# An antibody Fv at a valine-bearing loop of a killer protein

A valine, set in a glycine-rich loop beside a run of strands, is the landmark of this site on the plasmid maintenance system killer protein from Micrococcales. The structures and binding effects described here are a prediction model's presumably reasonable guesses, and none was measured.

Target sequence: MEVLYSDKKLRQICTSDKAMRKAHPEPIPKNLRNRIKQLESALVVADVLDGLGKWHPLTGRGVLVYGASLSANYRLVVQFSETGSSCTAEVQSIEDYH

Starting antibody Fv: VH: EVKLVESGGGLVQPGGSLRLSCATSGFTFKNRVTAWVRQPPGKALEWLAFIYPEKAGDTTDYSASVKGRFTISRDNSQSILYLQMNTLRAEDSATYYCARFGYVNASLDYWGQGTLVTVSA VL: QVLMTQTPLSLPVSLGDQASISCRSSQSLNEYKGPDNLEWYLQKPGQSPKLLIYKASNRASGVPDRFSGSGSGTDFTLKISRVEAEDLGVYYCFQQNYRPLTFGGGTKLEIK

Structure prediction before any mutation:
């Protein structure tokens, strides 16, 4: 699916190996690369939910806002939507998971 | 061709129970978020509960007004959404709608015709 | 809980008039830098609600272009540029950025 980012800094962290390693220690960069590949390869939300990463809806957020594991304490936050006939994923944040 | 059809409404005494059903067709039911919304006669719409896709573990969420009394569930093999309503009160009297969240924006894009529940002594 | 306050509660119009309906949330809907998941529904007499607008400003499929939504954060507006008889009914705003999901109290569009 098409992957969008809420701001330019987040896009750099998620798409540049240098930027992601600078922002976070392992295992976050490894898992982040894998989560972005999952989103890019999926056609629909169900494809993403079938994959690794413990994708789950986030309590207290919008209905289509999901989180995926990046480490024991960090998660990738994504909102899914449809634009025309295609599904999109907007990466919103990398968050400390409590 | 997307259809949602509620049934199981009727007259019930306070403290009683009802189970509402929503038969669905025209979409892959197990892959969608679905919800119950109610409307008391002459009053505003109130969201009650939703249930996530099978792949998200069929997880649920409830409004405070019904949490602990109502249970949303579904049979993915038959494409039927349920609302088990226990400990009914006069203020639960309403038309009950089932609805689907669309992928377009998570909007309630298809609604059933509604089923009337009347709770009276 | 996010409260959605609609004004006016009743909006009497003549056919062909412009109509404007306000919806205000008790907190900003874009706090997490996501879209404003603010929606508008029309419920005609004896019918189920139907989606008009999603993400504050996008018309749903089959909705005439005389309907337009605008606003962000806490203040949202639905405008009808030229009211037709089929537009009469109760309009609801709805937010799904935060749980619990909440509707506005409704605005009845009716003939003067």

Numbering runs sequentially along each chain. In the starting model the valine, target V63, lay among heavy-chain V33, F50, Y52 and F101 and light-chain Q96 and L101. Light-chain CDR-L3 followed the backbone of the same loop, while heavy-chain CDR-H3 reached target E82. Each variant was made from, and compared with, the best design so far, called the template.

## 1. Heavy-chain P53D

Heavy-chain P53D was predicted to weaken binding. The CDR-H2 proline had only grazed target Y66, and the variant could not be placed with confidence. So small a contact hardly explains the loss, but proline may have helped shape the loop carrying heavy-chain Y52.

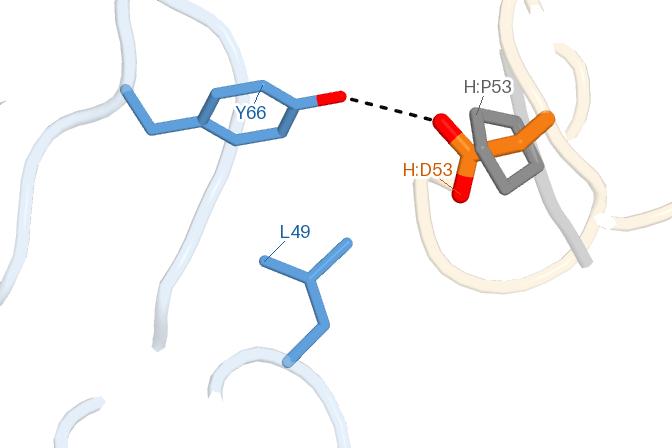
Heavy-chain P53D near target L49 and Y66, with the old side chain gray, the new one orange and target residues blue. Throughout, dashed lines are the polar contacts of just the one model drawn; some don't hold up in repeat predictions, and the text doesn't count them.

## 2. Heavy-chain F50Q/Y103F, light-chain Y32F/L101Y

With heavy-chain F50Q/Y103F and light-chain Y32F/L101Y, the modelled interaction got much weaker, and no reliable pose emerged. Heavy-chain F50 and light-chain L101 had flanked target V63, while the two tyrosines had rested against target V45, E82 and R61. More polarity and bulk around the valine could have been costly, though no substitution was tested separately.

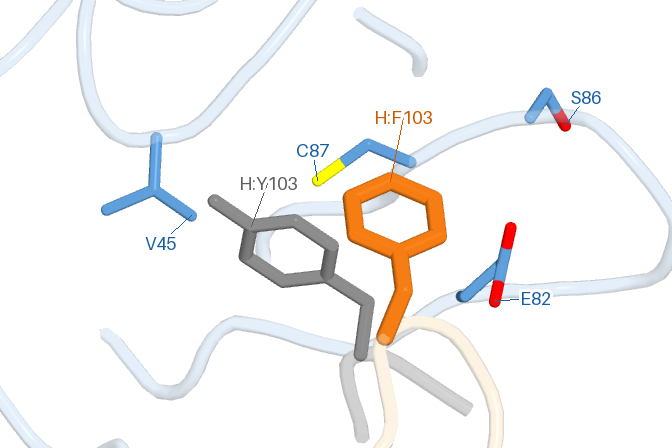
Heavy-chain Y103F, laid onto the template's pose, beside target V45, E82, S86 and C87.

## 3. Heavy-chain F50W/F101M, light-chain Y32G/G34L

The variant combining heavy-chain F50W/F101M with light-chain Y32G/G34L was predicted to bind far worse. It replaced two phenylalanines touching target V63, removed a ring from target R61 and added bulk near target Q92. Its placement was uncertain, and any of these changes might have been responsible.

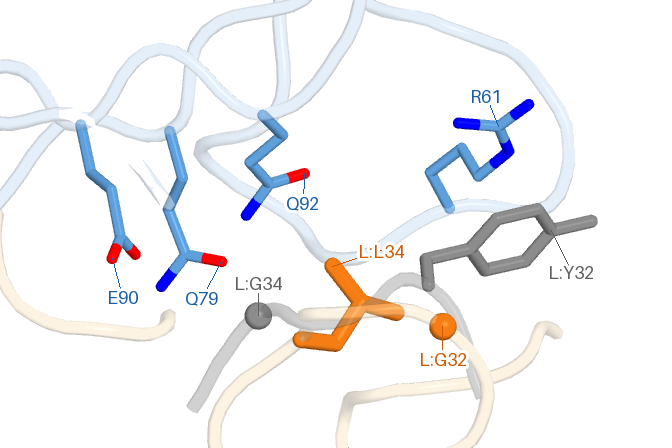
Light-chain Y32G/G34L, laid onto the template's pose, with target R61, Q79, E90 and Q92.

## 4. Heavy-chain A106L

Heavy-chain A106L greatly weakened predicted binding, leaving no dependable model of the complex. The CDR-H3 alanine had sat against target L64. Leucine would suit that nonpolar neighbour chemically, but this template's pose may have lacked room for it.

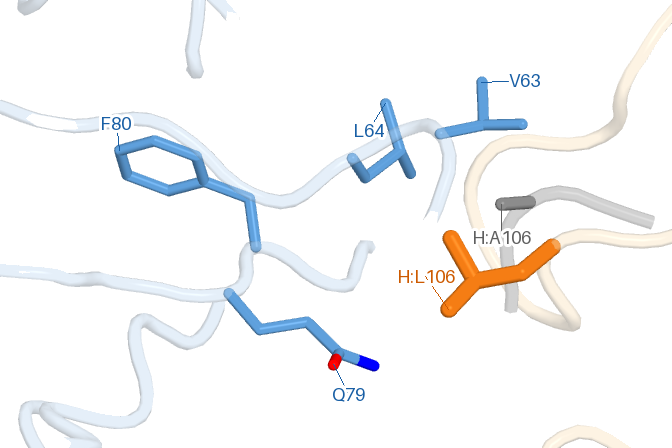
Heavy-chain A106L beside target V63, L64, Q79 and F80.

## 5. Light-chain R99F

Light-chain R99F was predicted to bind much worse. The CDR-L3 arginine had hydrogen-bonded to the backbone of target L58 and R61 and lain against G60. A phenyl ring cannot donate such bonds, which plausibly explains why the variant found no settled position.

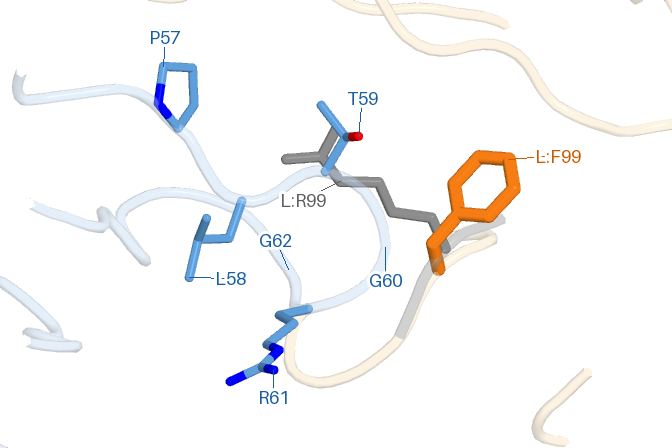
Light-chain R99F at the target loop from P57 to G62.

## 6. Heavy-chain V104T

Heavy-chain V104T left predicted binding about the same, and the template was kept. Threonine, similar in shape to valine, preserved the contact with target E82 and added a hydrogen bond to its backbone. That bond may merely have repaid the cost of taking the hydroxyl out of water.

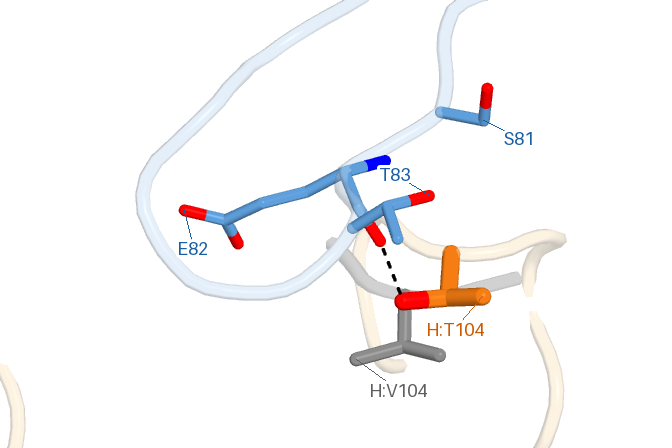
Heavy-chain V104T beside target S81, E82 and T83.

## 7. Light-chain Q96I

The modelled interaction got weaker with light-chain Q96I. Glutamine had both touched target V63 and hydrogen-bonded to its backbone. Isoleucine's side chain could offer only nonpolar contact, perhaps leaving a backbone group unpaired, although the pose was too uncertain to confirm this.

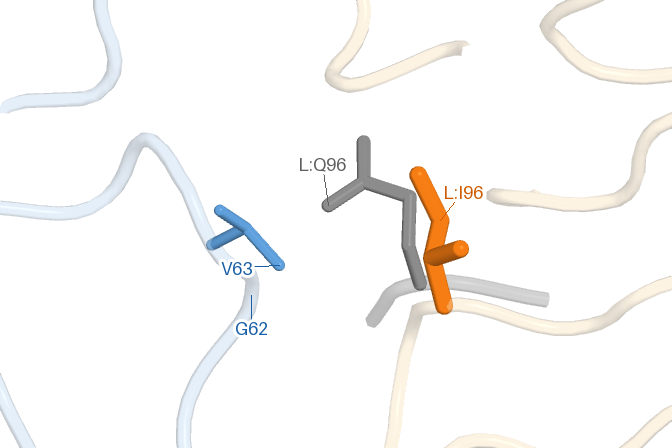
Light-chain Q96I next to target G62 and V63.

## 8. Heavy-chain K55R/D58G/A106L, light-chain K33R

Heavy-chain K55R/D58G/A106L with light-chain K33R was predicted to strengthen binding, and the variant became the template.

The pose shifted. Heavy-chain K55 had touched target L49 and formed a salt bridge with D50, whereas R55 lay against target V44 and paired backbone to backbone with A46. Heavy-chain L106 reached target Q79 as well as L64. Heavy-chain position 58 still had no steady contact, and light-chain R33 only brushed target S6, D7 and Q92.

Heavy-chain V33 and Y52 gained contact with target L64, and the tyrosine's hydrogen bond moved from the backbone of V63 to that of L64. Heavy-chain Y52 and A56 left target P57. The new arrangement may have accommodated the leucine that fared badly alone, but no single substitution can take the credit.

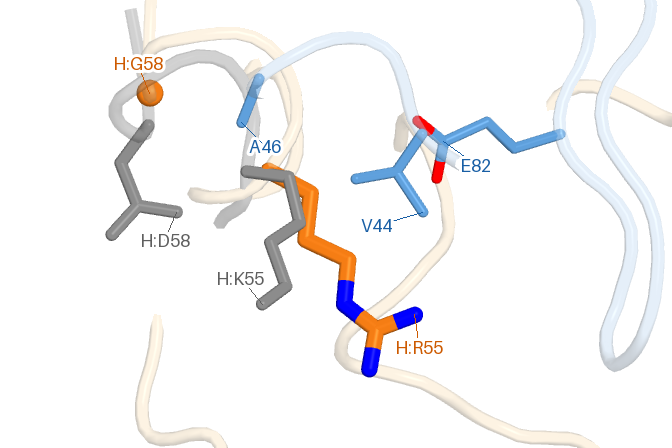
Heavy-chain K55R/D58G, with the old binder laid onto the new pose, near target V44, A46 and E82.

## 9. Light-chain P35Y

Light-chain P35Y was predicted to bind worse than the new template. The CDR-L1 proline had rested on target Q92, while tyrosine lay against target E90 and hydrogen-bonded to it. However, light-chain K55 lost its salt bridge to E90, and light-chain Y98 lost contact with target R61. These losses may have outweighed the gain.

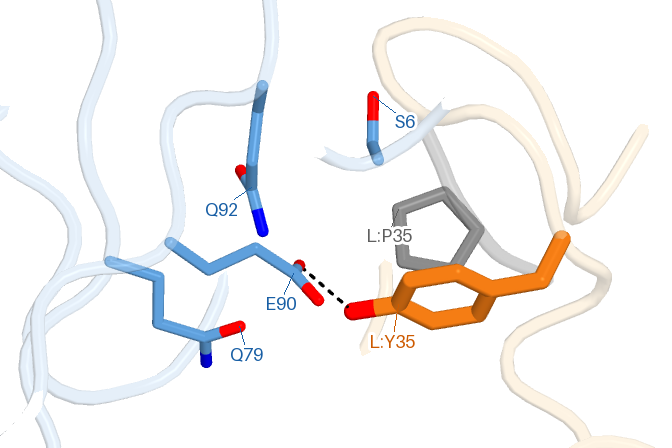
Light-chain P35Y among target S6, Q79, E90 and Q92.

## 10. Light-chain R99F

On this template, light-chain R99F made the modelled interaction far weaker. In the shifted pose, arginine had run along target T59, G60 and R61, hydrogen-bonding to the backbone of all three. The variant had no trustworthy pose, consistent with a need for side-chain donors here.

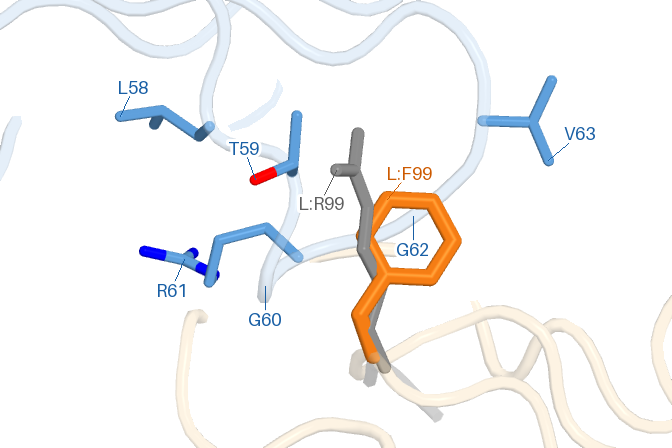
Light-chain R99F against target L58 through V63.

## 11. Heavy-chain R32E/A56D/T59R, light-chain N97L

Predicted binding fell sharply with heavy-chain R32E/A56D/T59R and light-chain N97L, and the complex could not be modelled reliably. Heavy-chain R32 and T59 had been peripheral. Heavy-chain A56 had touched target V45 and bonded through its backbone to Y66, while light-chain N97 had paired with the backbone of target G62. A carboxylate beside V45 is one possible cause among several.

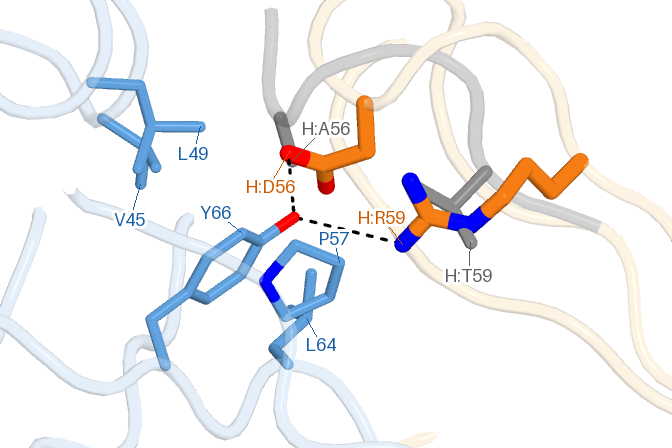
Heavy-chain A56D/T59R with target V45, L49, P57, L64 and Y66.

## 12. Heavy-chain R55G/G57R, light-chain N37Q/R99F

Heavy-chain R55G/G57R with light-chain N37Q/R99F was predicted to bind far worse, with no clear docking position. The variant removed the side chain lying on target V44 and altered marginal contacts with target L49 and Q79. Light-chain R99F had caused a large loss by itself, so little can be inferred about the other substitutions.

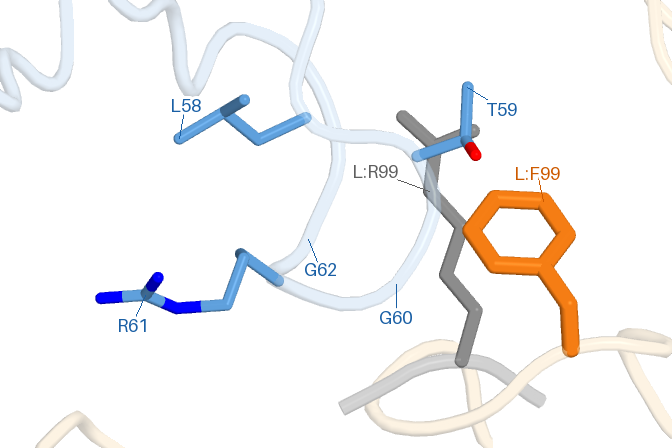
Light-chain R99F alongside target L58 through G62.

## 13. Heavy-chain Y103S

Heavy-chain Y103S strengthened the modelled interaction and was carried forward. Serine kept the backbone hydrogen bond to target S81 and the contact with T83, giving up only the tyrosine's contact with E82. The ring was evidently dispensable. A smaller side chain may have fitted this strand more easily, though the contacts alone do not explain the gain.

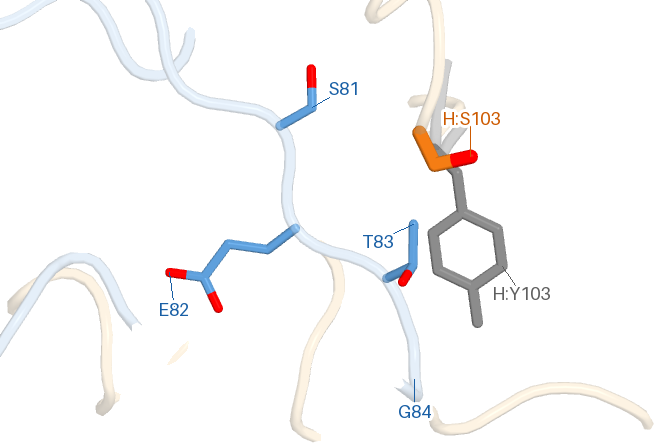
Heavy-chain Y103S beside target S81, E82, T83 and G84.

## 14. Light-chain R99Y

Light-chain R99Y was predicted to weaken binding greatly, and its pose was unresolved. Tyrosine does carry a donor, but one hydroxyl on a rigid ring probably could not replace a flexible arginine bonding to the backbone of both target T59 and R61.

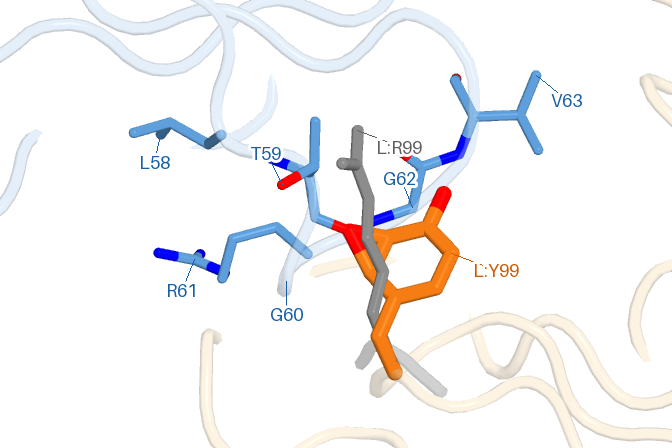
Light-chain R99Y at the target loop from L58 to V63.

## 15. Light-chain Y98E

With light-chain Y98E, the modelled interaction got much weaker. Tyrosine had lain against target R61, whereas glutamate only skimmed G60, R61 and G62, forming no salt bridge. Heavy-chain S103 also lost its bond to target S81, and light-chain Y32 and P35 lost target E95 and Q92, respectively. A broad ring seemed to serve better here than an opposite charge.

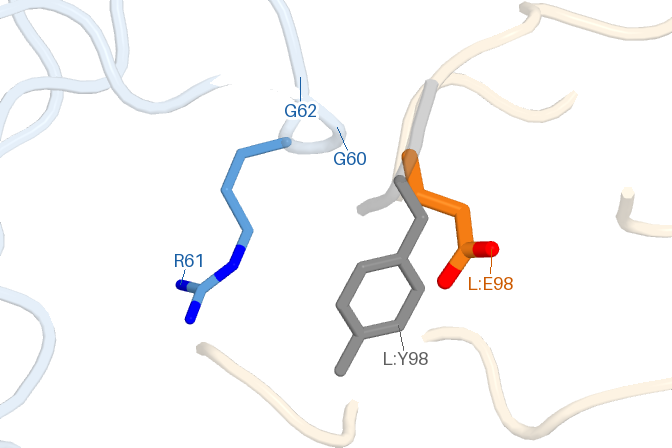
Light-chain Y98E near target G60, R61 and G62.

## 16. Heavy-chain F50N/Y52L/V104F, light-chain Y32W

The variant bearing heavy-chain F50N/Y52L/V104F and light-chain Y32W was predicted to bind worse. Heavy-chain N50 scarcely reached target V63. Heavy-chain L52 still touched target L64 but lost the backbone hydrogen bond and the contacts with V63 and Y66. Contacts at the other two positions were unchanged, so thinner aromatic cover over V63 is a likely, though unisolated, cause.

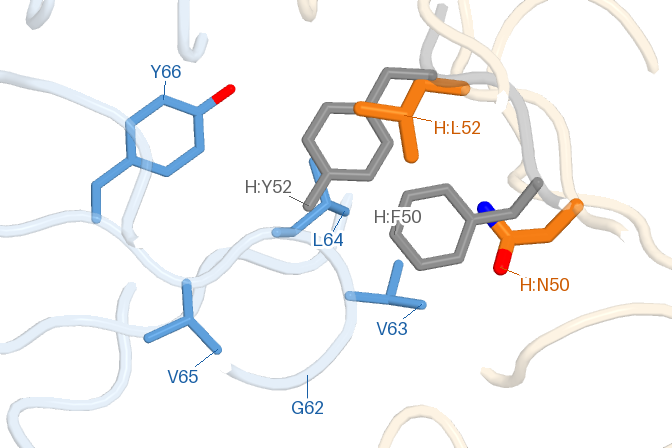
Heavy-chain F50N/Y52L with target G62 through Y66.

## 17. Light-chain R99F

Light-chain R99F, now on the template carrying heavy-chain S103, was predicted to bind far worse. Once more no convincing pose formed without the arginine's bonds to the backbone of target T59 and R61. The change in CDR-H3 had apparently not relaxed this requirement.

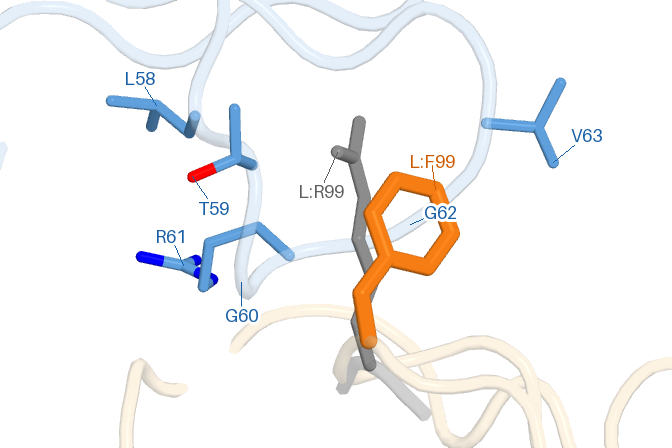
Light-chain R99F facing target L58 through V63.

## 18. Light-chain P35Y

On the same template, light-chain P35Y was predicted to strengthen binding, and it was retained. Tyrosine exchanged the proline's contact with target Q92 for contacts with S6 and E90, including a hydrogen bond to E90. Light-chain Y32 and R33 took over Q92, and Y32 bonded through its backbone to target S93 while leaving E95. Light-chain K55 again lost its salt bridge, and R99 no longer rested on target G60.

Unlike in variant 9, light-chain Y98 stayed on target R61. The two templates differed only by heavy-chain Y103S, which suggests that CDR-H3 influenced how CDR-L1 could settle.

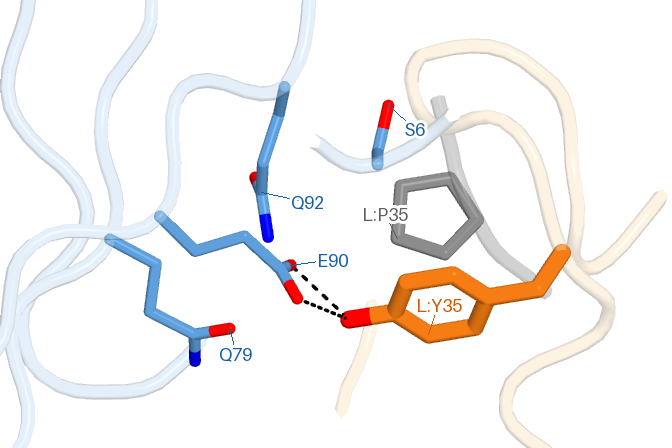
Light-chain P35Y with target S6, Q79, E90 and Q92.

## What the target wants from a binder

Variant 18 was the best overall, with a confidently modelled interface and far stronger predicted binding than the start. It carried heavy-chain K55R/D58G/Y103S/A106L and light-chain K33R/P35Y.

Final sequence: VH: EVKLVESGGGLVQPGGSLRLSCATSGFTFKNRVTAWVRQPPGKALEWLAFIYPERAGGTTDYSASVKGRFTISRDNSQSILYLQMNTLRAEDSATYYCARFGSVNLSLDYWGQGTLVTVSA VL: QVLMTQTPLSLPVSLGDQASISCRSSQSLNEYRGYDNLEWYLQKPGQSPKLLIYKASNRASGVPDRFSGSGSGTDFTLKISRVEAEDLGVYYCFQQNYRPLTFGGGTKLEIK

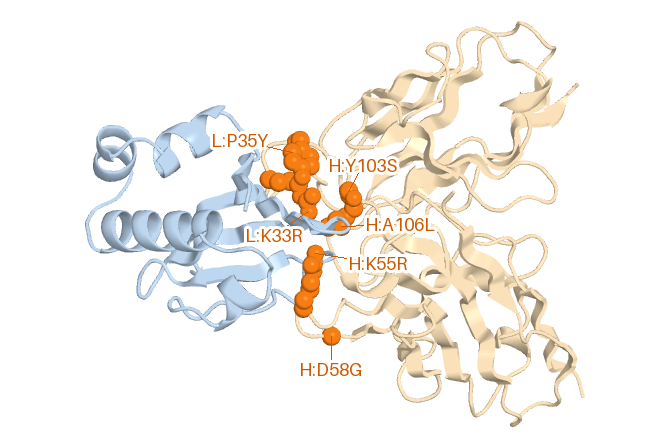
The final complex, with the target pale blue, the binder pale orange and side chains that differ from the start shown as orange spheres.

The predictions favored a largely aromatic, nonpolar enclosure for target V63 and L64, supplied by heavy-chain V33, F50, Y52, F101 and L106. The preceding stretch of target loop called for backbone hydrogen bonds, notably from light-chain R99 and N97, and for the ring of light-chain Y98 against target R61.

Around this core, the models favored a small residue at heavy-chain 103, beside target S81 and T83, and then a tyrosine at light-chain 35 bonding to target E90. In the final model, heavy-chain R55 also formed a salt bridge with target E82, and light-chain R33 hydrogen-bonded to target Q79, although neither arginine was introduced alone.

The predictions argued against aromatics at light-chain 99, glutamate at light-chain 98, isoleucine at light-chain 96 and aspartate at heavy-chain 53. Added bulk at heavy-chain 106 and light-chain 35 was favored only in the company of other substitutions.